Scientist: What surface does the binder cover on this spermine/spermidine acetyltransferase from Bacillales?

Colleague: It covers a helical stretch bearing arginines and nonpolar patches, along with neighbouring strands rich in acidic and aromatic residues. All structures and binding effects here are computed, and none is measured.

Scientist: The target sequence is MIRKMEERDIPAVRQVAAESWHDTYEGIIPRGIRERFLSAAYSPASLKRRLEQSILYVAEHHDTVVGFANFSRLPDTGDAELSAIYLLPAYQGRGLGTALLESGIGELSGAERLYITVERENRNGIRFYQASGFSTVDEFEEDFGGHTLNSIRMMRSLR

Our starting minibinder, the first parent sequence, is MELDKYLIEYIKEFLLEQGMSEDEASEDNVYKAAMTAFLYLKNGGRLRKIDEEKVKEYAKKLGKSDEFGKIAAEFIKMNPQYLRLHFGPYVRD

The two are predicted to dock like this:
């Protein structure tokens, strides 16, 4: 089941983010750097602010949160951003990522383009975005807490 | 702007790594670093092509030195992914 995230989901979303990040970025981002980022970006206050200022959906399985997706809309533009989409490893490959994506897109009425940025070595993520109608529009290097990410920016038209 | 204990420690650790003493990495300076980043983004600052001089201007408006402004610019440069998540509606990548 896909539903809007609520404040009560914050502990579960923190856990999903941590488990998914450590699985996804093993061998790509040093563990210490992952842990520093997660502590700040997924703190209770950060998630509460993101609930108030952005669009968040959760995926549930038997009343357990197993995934989430975070979208934001840029004011006065046709652009939106998929800032994060993560599932617990055991729940990947079951259509839940697609369900999260399409649910968030459904709330983006009036947006013309949806963007994501994905690390080049995150092959499963890239396959998911390609299968979901995203195409590469840029590639760049970017700092990540003292680590260099090799990022691919992708876009999907929302017409 | 409210900062929780995790974000306070994250920014404080960064300031210490840039050479600030424990006294200099005060809660006020942690808040001012976060506010400098916010003002930069709110006013059209870009994460992929950081404008250090503009960051220093916002630091000065908060009563901070050019040296603090340089450290705030380095914080922004090294943490764009966090800033996109936390300040998402204001980021124009």
């Amino acid at each position: 089941m896909i539903r809007k995230m609520e404040e009560r989901d914050i502990p579960a979303v923190r856990q999903v983010a941590a488990e998914s990040w450590h699985d996804t970025y093993e061998g790509i981002i040093p563990r210490g750097i992952r842990e520093r980022f997660l502590s700040a970006a997924y703190s209770p206050a950060s998630l509460k602010r993101r609930l108030e200022q952005s669009i968040l959906y959760v995926a549930e399985h038997h009343d357990t949160v197993v995934g989430f997706a975070n979208f934001s809309r840029l004011p006065d533009t046709g652009d939106a951003e998929l800032s994060a989409i993560y599932l617990l490893p055991a729940y990947q490959g079951r259509g839940l990522g697609t369900a999260l994506l399409e649910s968030g897109i459904g709330e983006l009425s009036g947006a013309e383009r949806l963007y994501i940025t994905v690390e080049r070595e995150n092959r499963n993520g890239i396959r998911f975005y390609q299968a979901s109608g995203f195409s590469t529009v840029d590639e760049f290097e970017e700092d990540f807490g003292g680590h260099t990410l090799n990022s691919i920016r992708m876009m999907r038209s929302l017409r | 702007m409210e900062l929780d204990k995790y974000l306070i420690e994250y920014i404080k650790e960064f300031l210490l790594e840039q050479g600030m003493s424990e006294d200099e990495a005060s809660e006020d300076n942690v808040y001012k670093a976060a506010m400098t980043a916010f003002l930069y983004l709110k006013n059209g600052g870009r994460l992929r092509k950081i404008d250090e001089e503009k960051v220093k201007e916002y630091a000065k408006k908060l009563g901070k030195s050019d040296e603090f402004g340089k450290i705030a610019a380095e914080f922004i440069k090294m943490n764009p992914q966090y800033l996109r998540l936390h300040f998402g509606p204001y980021v124009r990548d």

What does the binder mutation M78->R do?

Colleague: Predicted binding is essentially unchanged, so the parent stays. Binder residue 78, in helix 4, hydrogen-bonds to target G145 backbone to backbone, which either side chain allows.

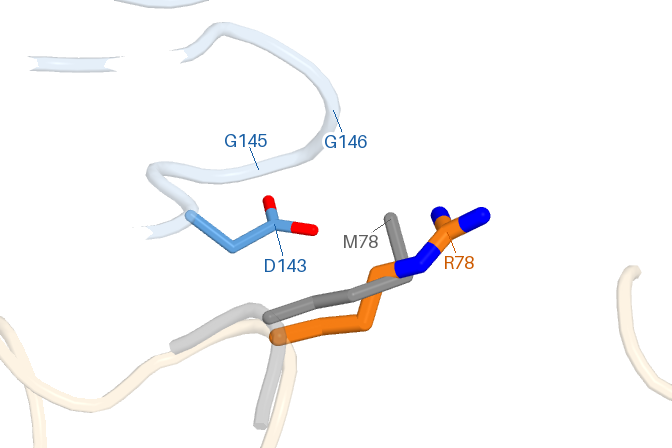
M78->R is shown near target D143, G145 and G146, with the old side chain gray, the new one orange and target residues blue. Here and below, any dashes link polar atoms that lie close in one sampled model; the text goes by what most predictions agree on, which may be fewer bonds.

Scientist: And the pair L7->E/M78->R?

Colleague: Predicted affinity is higher, and this becomes the parent sequence. In binder helix 1, L7 only grazes target A40, whereas E7 rests against it and forms a salt bridge with target R49. Binder E2 and H86 also gain hydrogen bonds to R49, and R78 now leans on target D143. Since M78->R alone makes little difference, E7 probably supplies the gain, alone or together with R78.

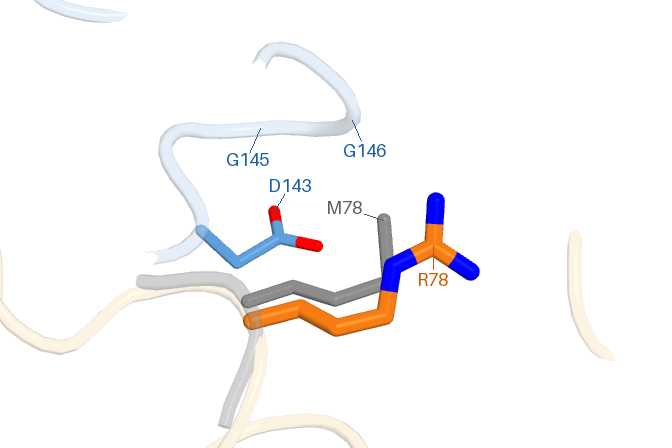
M78->R is shown with target D143, G145 and G146.

Scientist: How does D4->H/R48->K fare?

Colleague: It ranks much lower and is dropped. Both positions are in binder loops. D4 hydrogen-bonds to target S43 and the A45 backbone, as suits an aspartate near the start of a target helix. H4 touches that spot without either bond. K48 keeps the arginine's salt bridge to target D138 and its contact with F140, so I suspect position 4, though the two changes aren't separated.

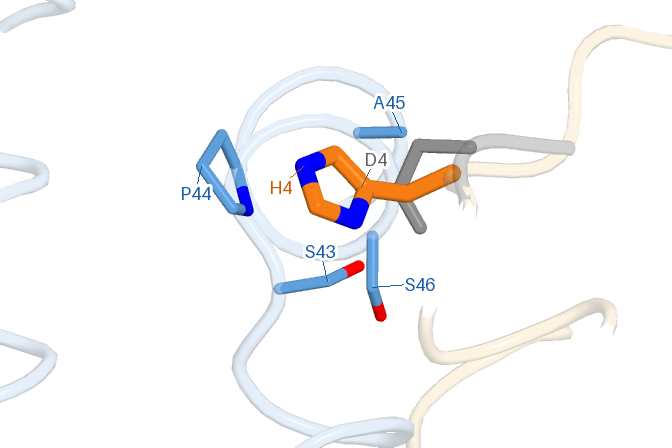
D4->H is shown with target S43, P44, A45 and S46.

Scientist: What about L85->E, in binder helix 5?

Colleague: It is predicted to weaken binding, so leucine stays. L85 nestles against target F37, Y42 and R50. Glutamate gains a hydrogen bond to Y42 and a salt bridge with R50, but binder Q81 loses its hydrogen bonds to target E142 and D143 and its contact with L149. Stripping water from a charge in this partly aromatic site may cost more than the new bonds repay.

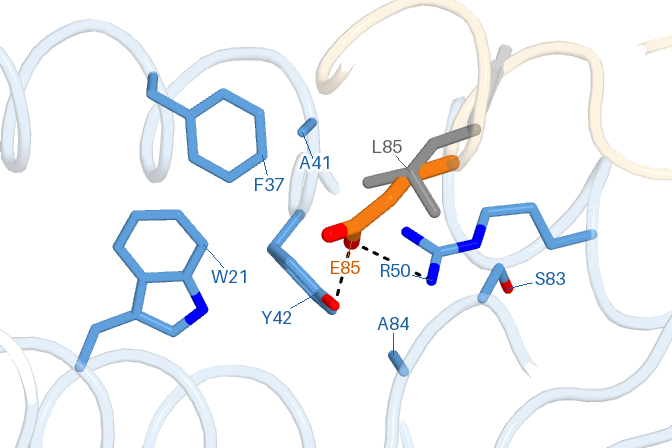
L85->E is shown among target residues including F37, Y42 and R50.

Scientist: Suppose the candidate is D4->S/L85->I?

Colleague: The modelled interface deteriorates sharply, and neither mutation is kept. S4 hardly reaches target S43 and A45, losing the aspartate's hydrogen bonds. I85 still meets target F37 and R50 but exchanges Y42 for A41, perhaps because it branches closer to the backbone. Either change could be responsible.

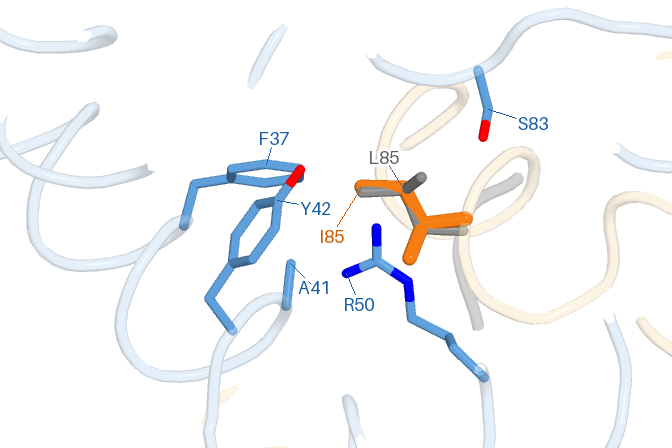
L85->I is shown with target F37, A41, Y42, R50 and S83.

Scientist: What happens with E7->Q/Q81->R?

Colleague: Predicted binding is about the same, so the parent stands. Q7 keeps contact with target A40 but gives up the R49 salt bridge. In helix 5, R81 stays against target F37 and F144 and trades glutamine's hydrogen bonds and L149 contact for salt bridges with target E119 and E142. Binder R84 shifts from E142 to target E81. Gains and losses may cancel, or neither change may matter much.

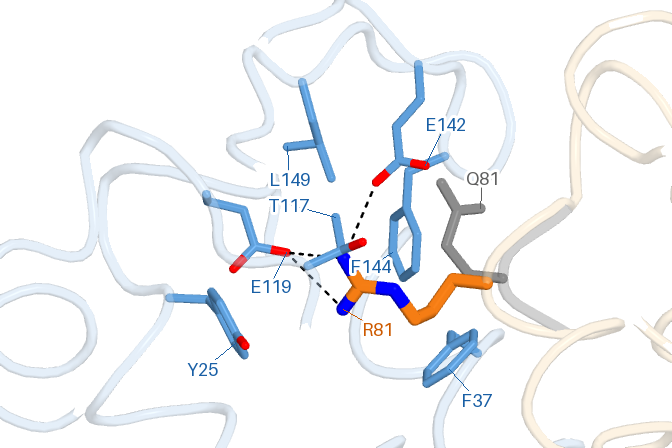
Q81->R is shown among target residues including F37, E119, E142 and F144.

Scientist: And D93->E, at the binder's C-terminus?

Colleague: Predicted affinity is higher, and E93 joins the parent sequence. Aspartate only brushes target R153, while glutamate, one methylene longer, lies against it. Binder R48 also no longer sits close to the like charge of R153. Better reach and less repulsion are plausible reasons, though no salt bridge appears.

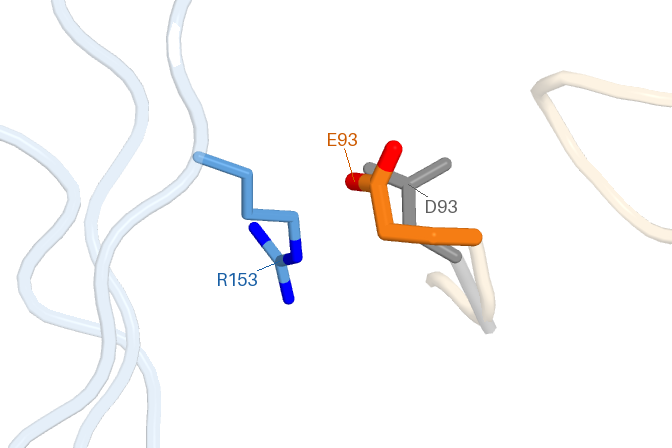
D93->E is shown with target R153.

Scientist: Does Y10->F change anything?

Colleague: The candidate ranks about level, and tyrosine stays. Either ring, projecting from binder helix 1, covers target R36 and A40, which suggests the hydroxyl contributes little.

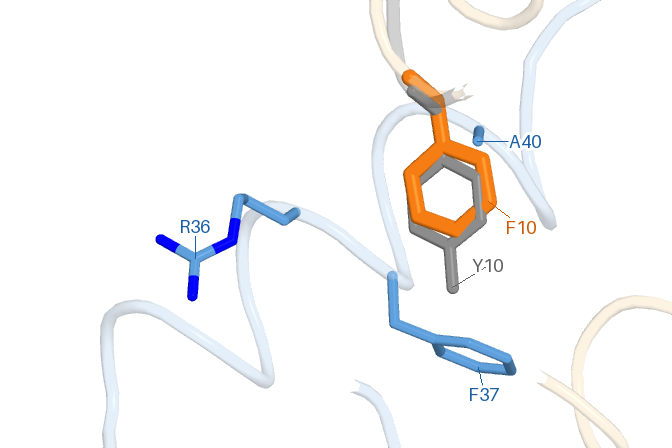
Y10->F is shown with target R36, F37 and A40.

Scientist: How does L85->E do in the current parent?

Colleague: Predicted binding is reduced again, and it is not carried forward. Glutamate bonds to target Y42 and R50 as before, but lacks leucine's contact with S83. Binder Q81 loses the same hydrogen bonds and L149 contact, suggesting that the change unsettles its neighbour one helical turn away.

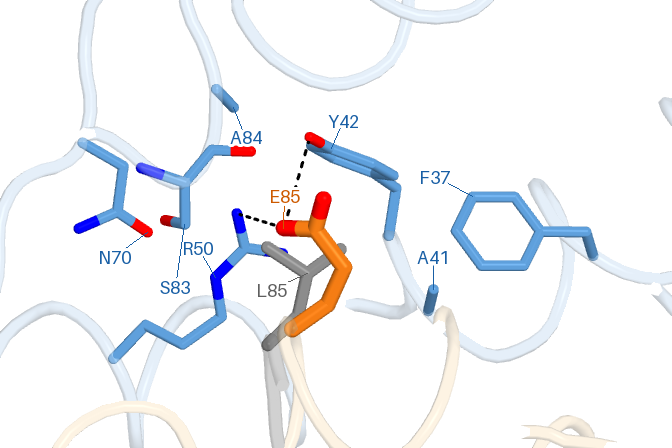
L85->E is shown among target residues including F37, Y42, R50 and S83.

Scientist: What comes of R48->E?

Colleague: Predicted affinity is lower, so the parent keeps arginine. R48 pairs with target D138 and lies against F140, whereas E48 makes no lasting contact, probably because the acidic strand repels it. Binder E93 also leaves target R153. A new salt bridge from binder R92 to target D76 apparently doesn't compensate.

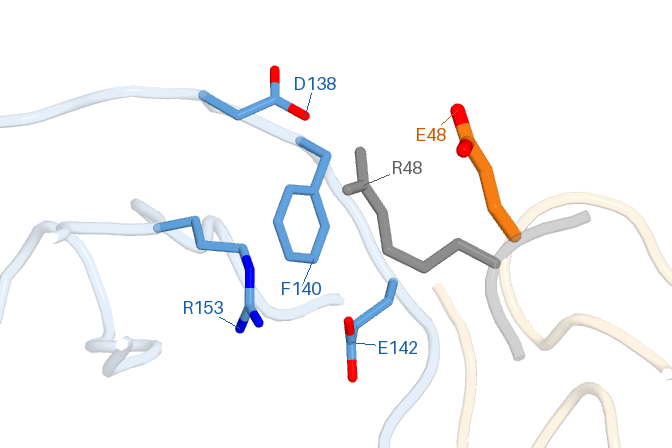
R48->E is shown with target D138, F140, E142 and R153.

Scientist: And L85->E/R92->Q together?

Colleague: That ranks far lower and is set aside. E85 pairs with target R50 but loses leucine's contacts with Y42 and S83, and binder Q81 loses its bond to the target D143 backbone. In the binder's tail, R92 only skims target P75, and Q92 has no persistent partner. The drop exceeds that for L85->E alone, but so faint a contact hardly explains the difference.

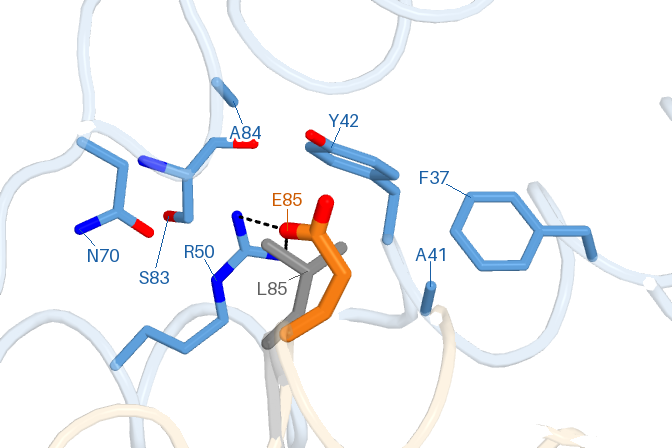
L85->E is shown among target residues including F37, A41, Y42 and R50.

Scientist: What does E7->F/Y10->L give?

Colleague: Predicted binding is greatly reduced, and the parent is retained. E7 touches target A40 and S46 and pairs with R49, while Y10 covers R36 and A40. Neither replacement holds steady contact, and binder D4 loses its bond to the target A45 backbone. Helix 1 seems to sit less well, though I can't divide the blame.

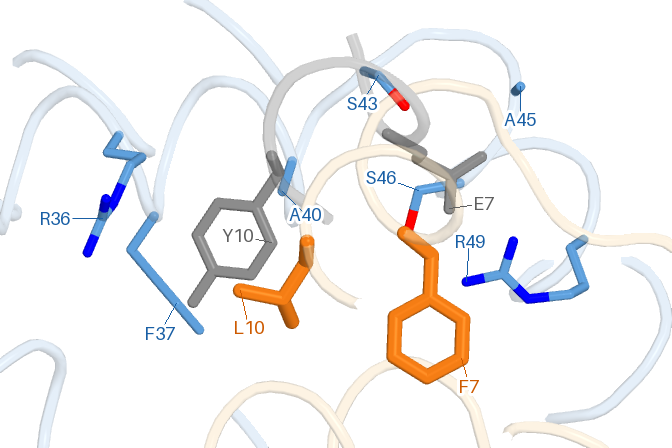
E7->F/Y10->L is shown among target residues including R36, A40, S46 and R49.

Scientist: How about E2->Y/D4->H?

Colleague: The modelled interface deteriorates badly, so both are discarded. In the binder's opening loop, Y2 keeps the backbone hydrogen bond to target R49 and adds contact with A45. H4 again lacks the aspartate's hydrogen bonds, and binder Y6 slips from target S43 and P44 to S39. Every candidate replacing D4 ranks far lower, which implicates it, although each carries a second mutation.

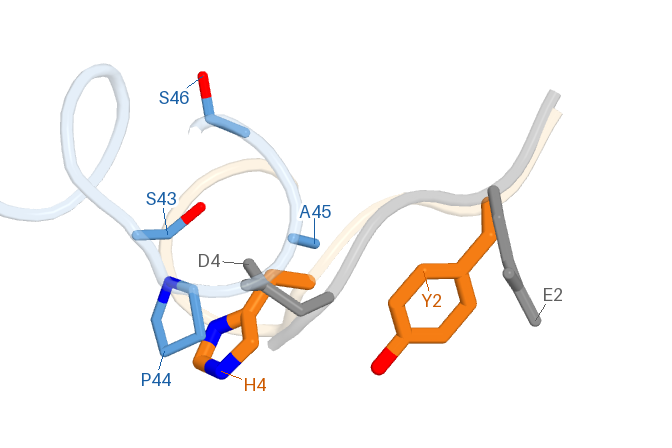
E2->Y/D4->H is shown with target S43, P44, A45 and S46.

Scientist: What is the effect of H86->Q?

Colleague: It is predicted to strengthen binding, and Q86 enters the parent sequence. In binder helix 5, histidine touches and hydrogen-bonds to target R49 alone. Glutamine keeps that bond and adds others to S46 and the A41 backbone, while binder P89 gains contact with target S72. A flexible amide that both donates and accepts hydrogen bonds seems well matched to this polar spot.

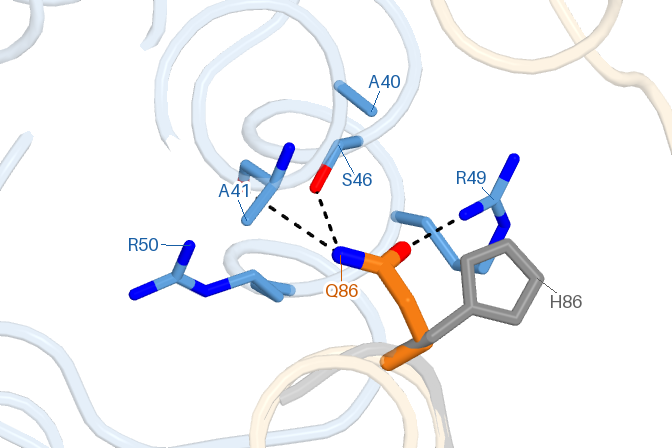
H86->Q is shown with target A40, A41, S46, R49 and R50.

Scientist: And Q86->P/G88->S?

Colleague: Predicted affinity is much lower, so neither is adopted. Proline cannot make glutamine's hydrogen bonds and may distort helix 5. Binder G88 only just reaches target S72 and L74, S88 finds no stable contact, and binder P89 loses S72. The missing bonds are a likely cause, but serine may contribute.

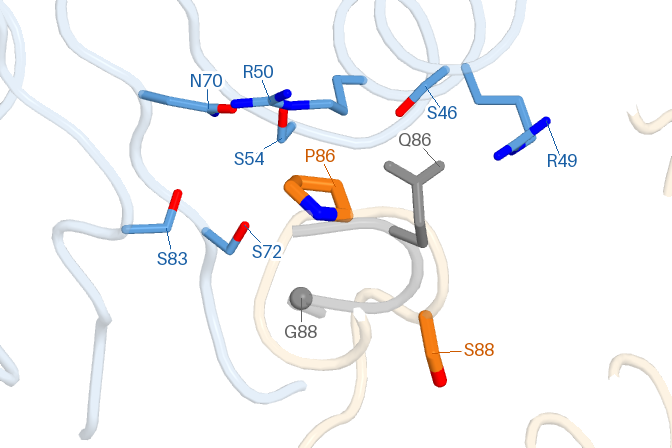
Q86->P/G88->S is shown among target residues including S46, R49, R50 and S72.

Scientist: What about E13->R?

Colleague: Predicted binding is essentially unchanged, and E13 stays. In this parent, the helix 1 glutamate scarcely meets target R36. Arginine lies against it but brings like charges together, so the effects may offset each other.

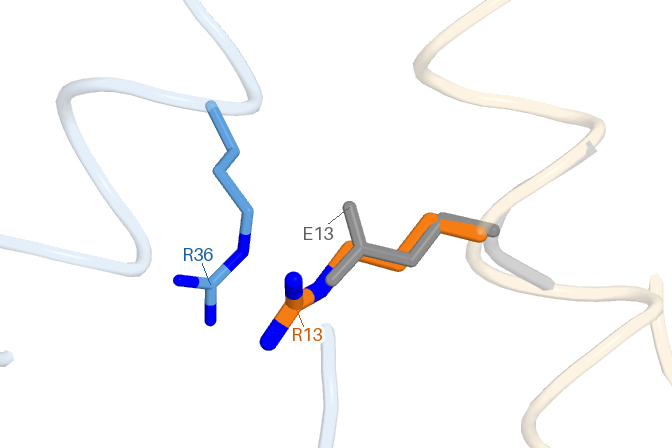
E13->R is shown with target R36.

Scientist: Which design ranks best overall?

Colleague: The one carrying L7->E/M78->R/H86->Q/D93->E. It ranks far higher than the start and has a confidently predicted interface, though whether it really binds is unknown.

Its sequence is MELDKYEIEYIKEFLLEQGMSEDEASEDNVYKAAMTAFLYLKNGGRLRKIDEEKVKEYAKKLGKSDEFGKIAAEFIKRNPQYLRLQFGPYVRE

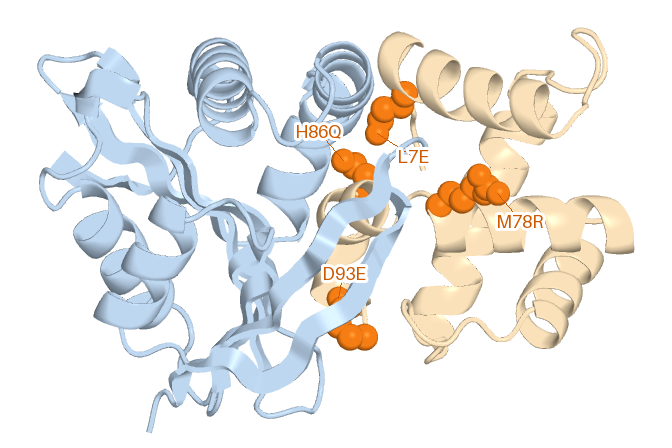
The whole final complex is shown with the target pale blue, the binder pale orange and side chains that differ from the start as orange spheres.

Scientist: So what does this target want from a binder?

Colleague: Along the target's helical stretch, the predictions favor aspartate at binder position 4 for S43 and A45, glutamate at 7 near R49, and an aromatic ring at 10 over R36 and A40. Glutamine at 7 is tolerated, at least alongside arginine at 81. In helix 5, they favor leucine at 85 against target F37 and Y42, and glutamine at 86 bonding to A41, S46 and R49. Toward the strands, they favor a long polar side chain at 81 beside target F144, a positive charge at 48 for D138, and glutamate at 93 reaching R153. Positions 13 and 78 look more permissive.

They disfavor glutamate at 48 or 85, even where it gains a salt bridge at 85. On the weaker evidence of paired mutations, they also argue against replacing D4, putting proline at 86, or combining phenylalanine at 7 with leucine at 10.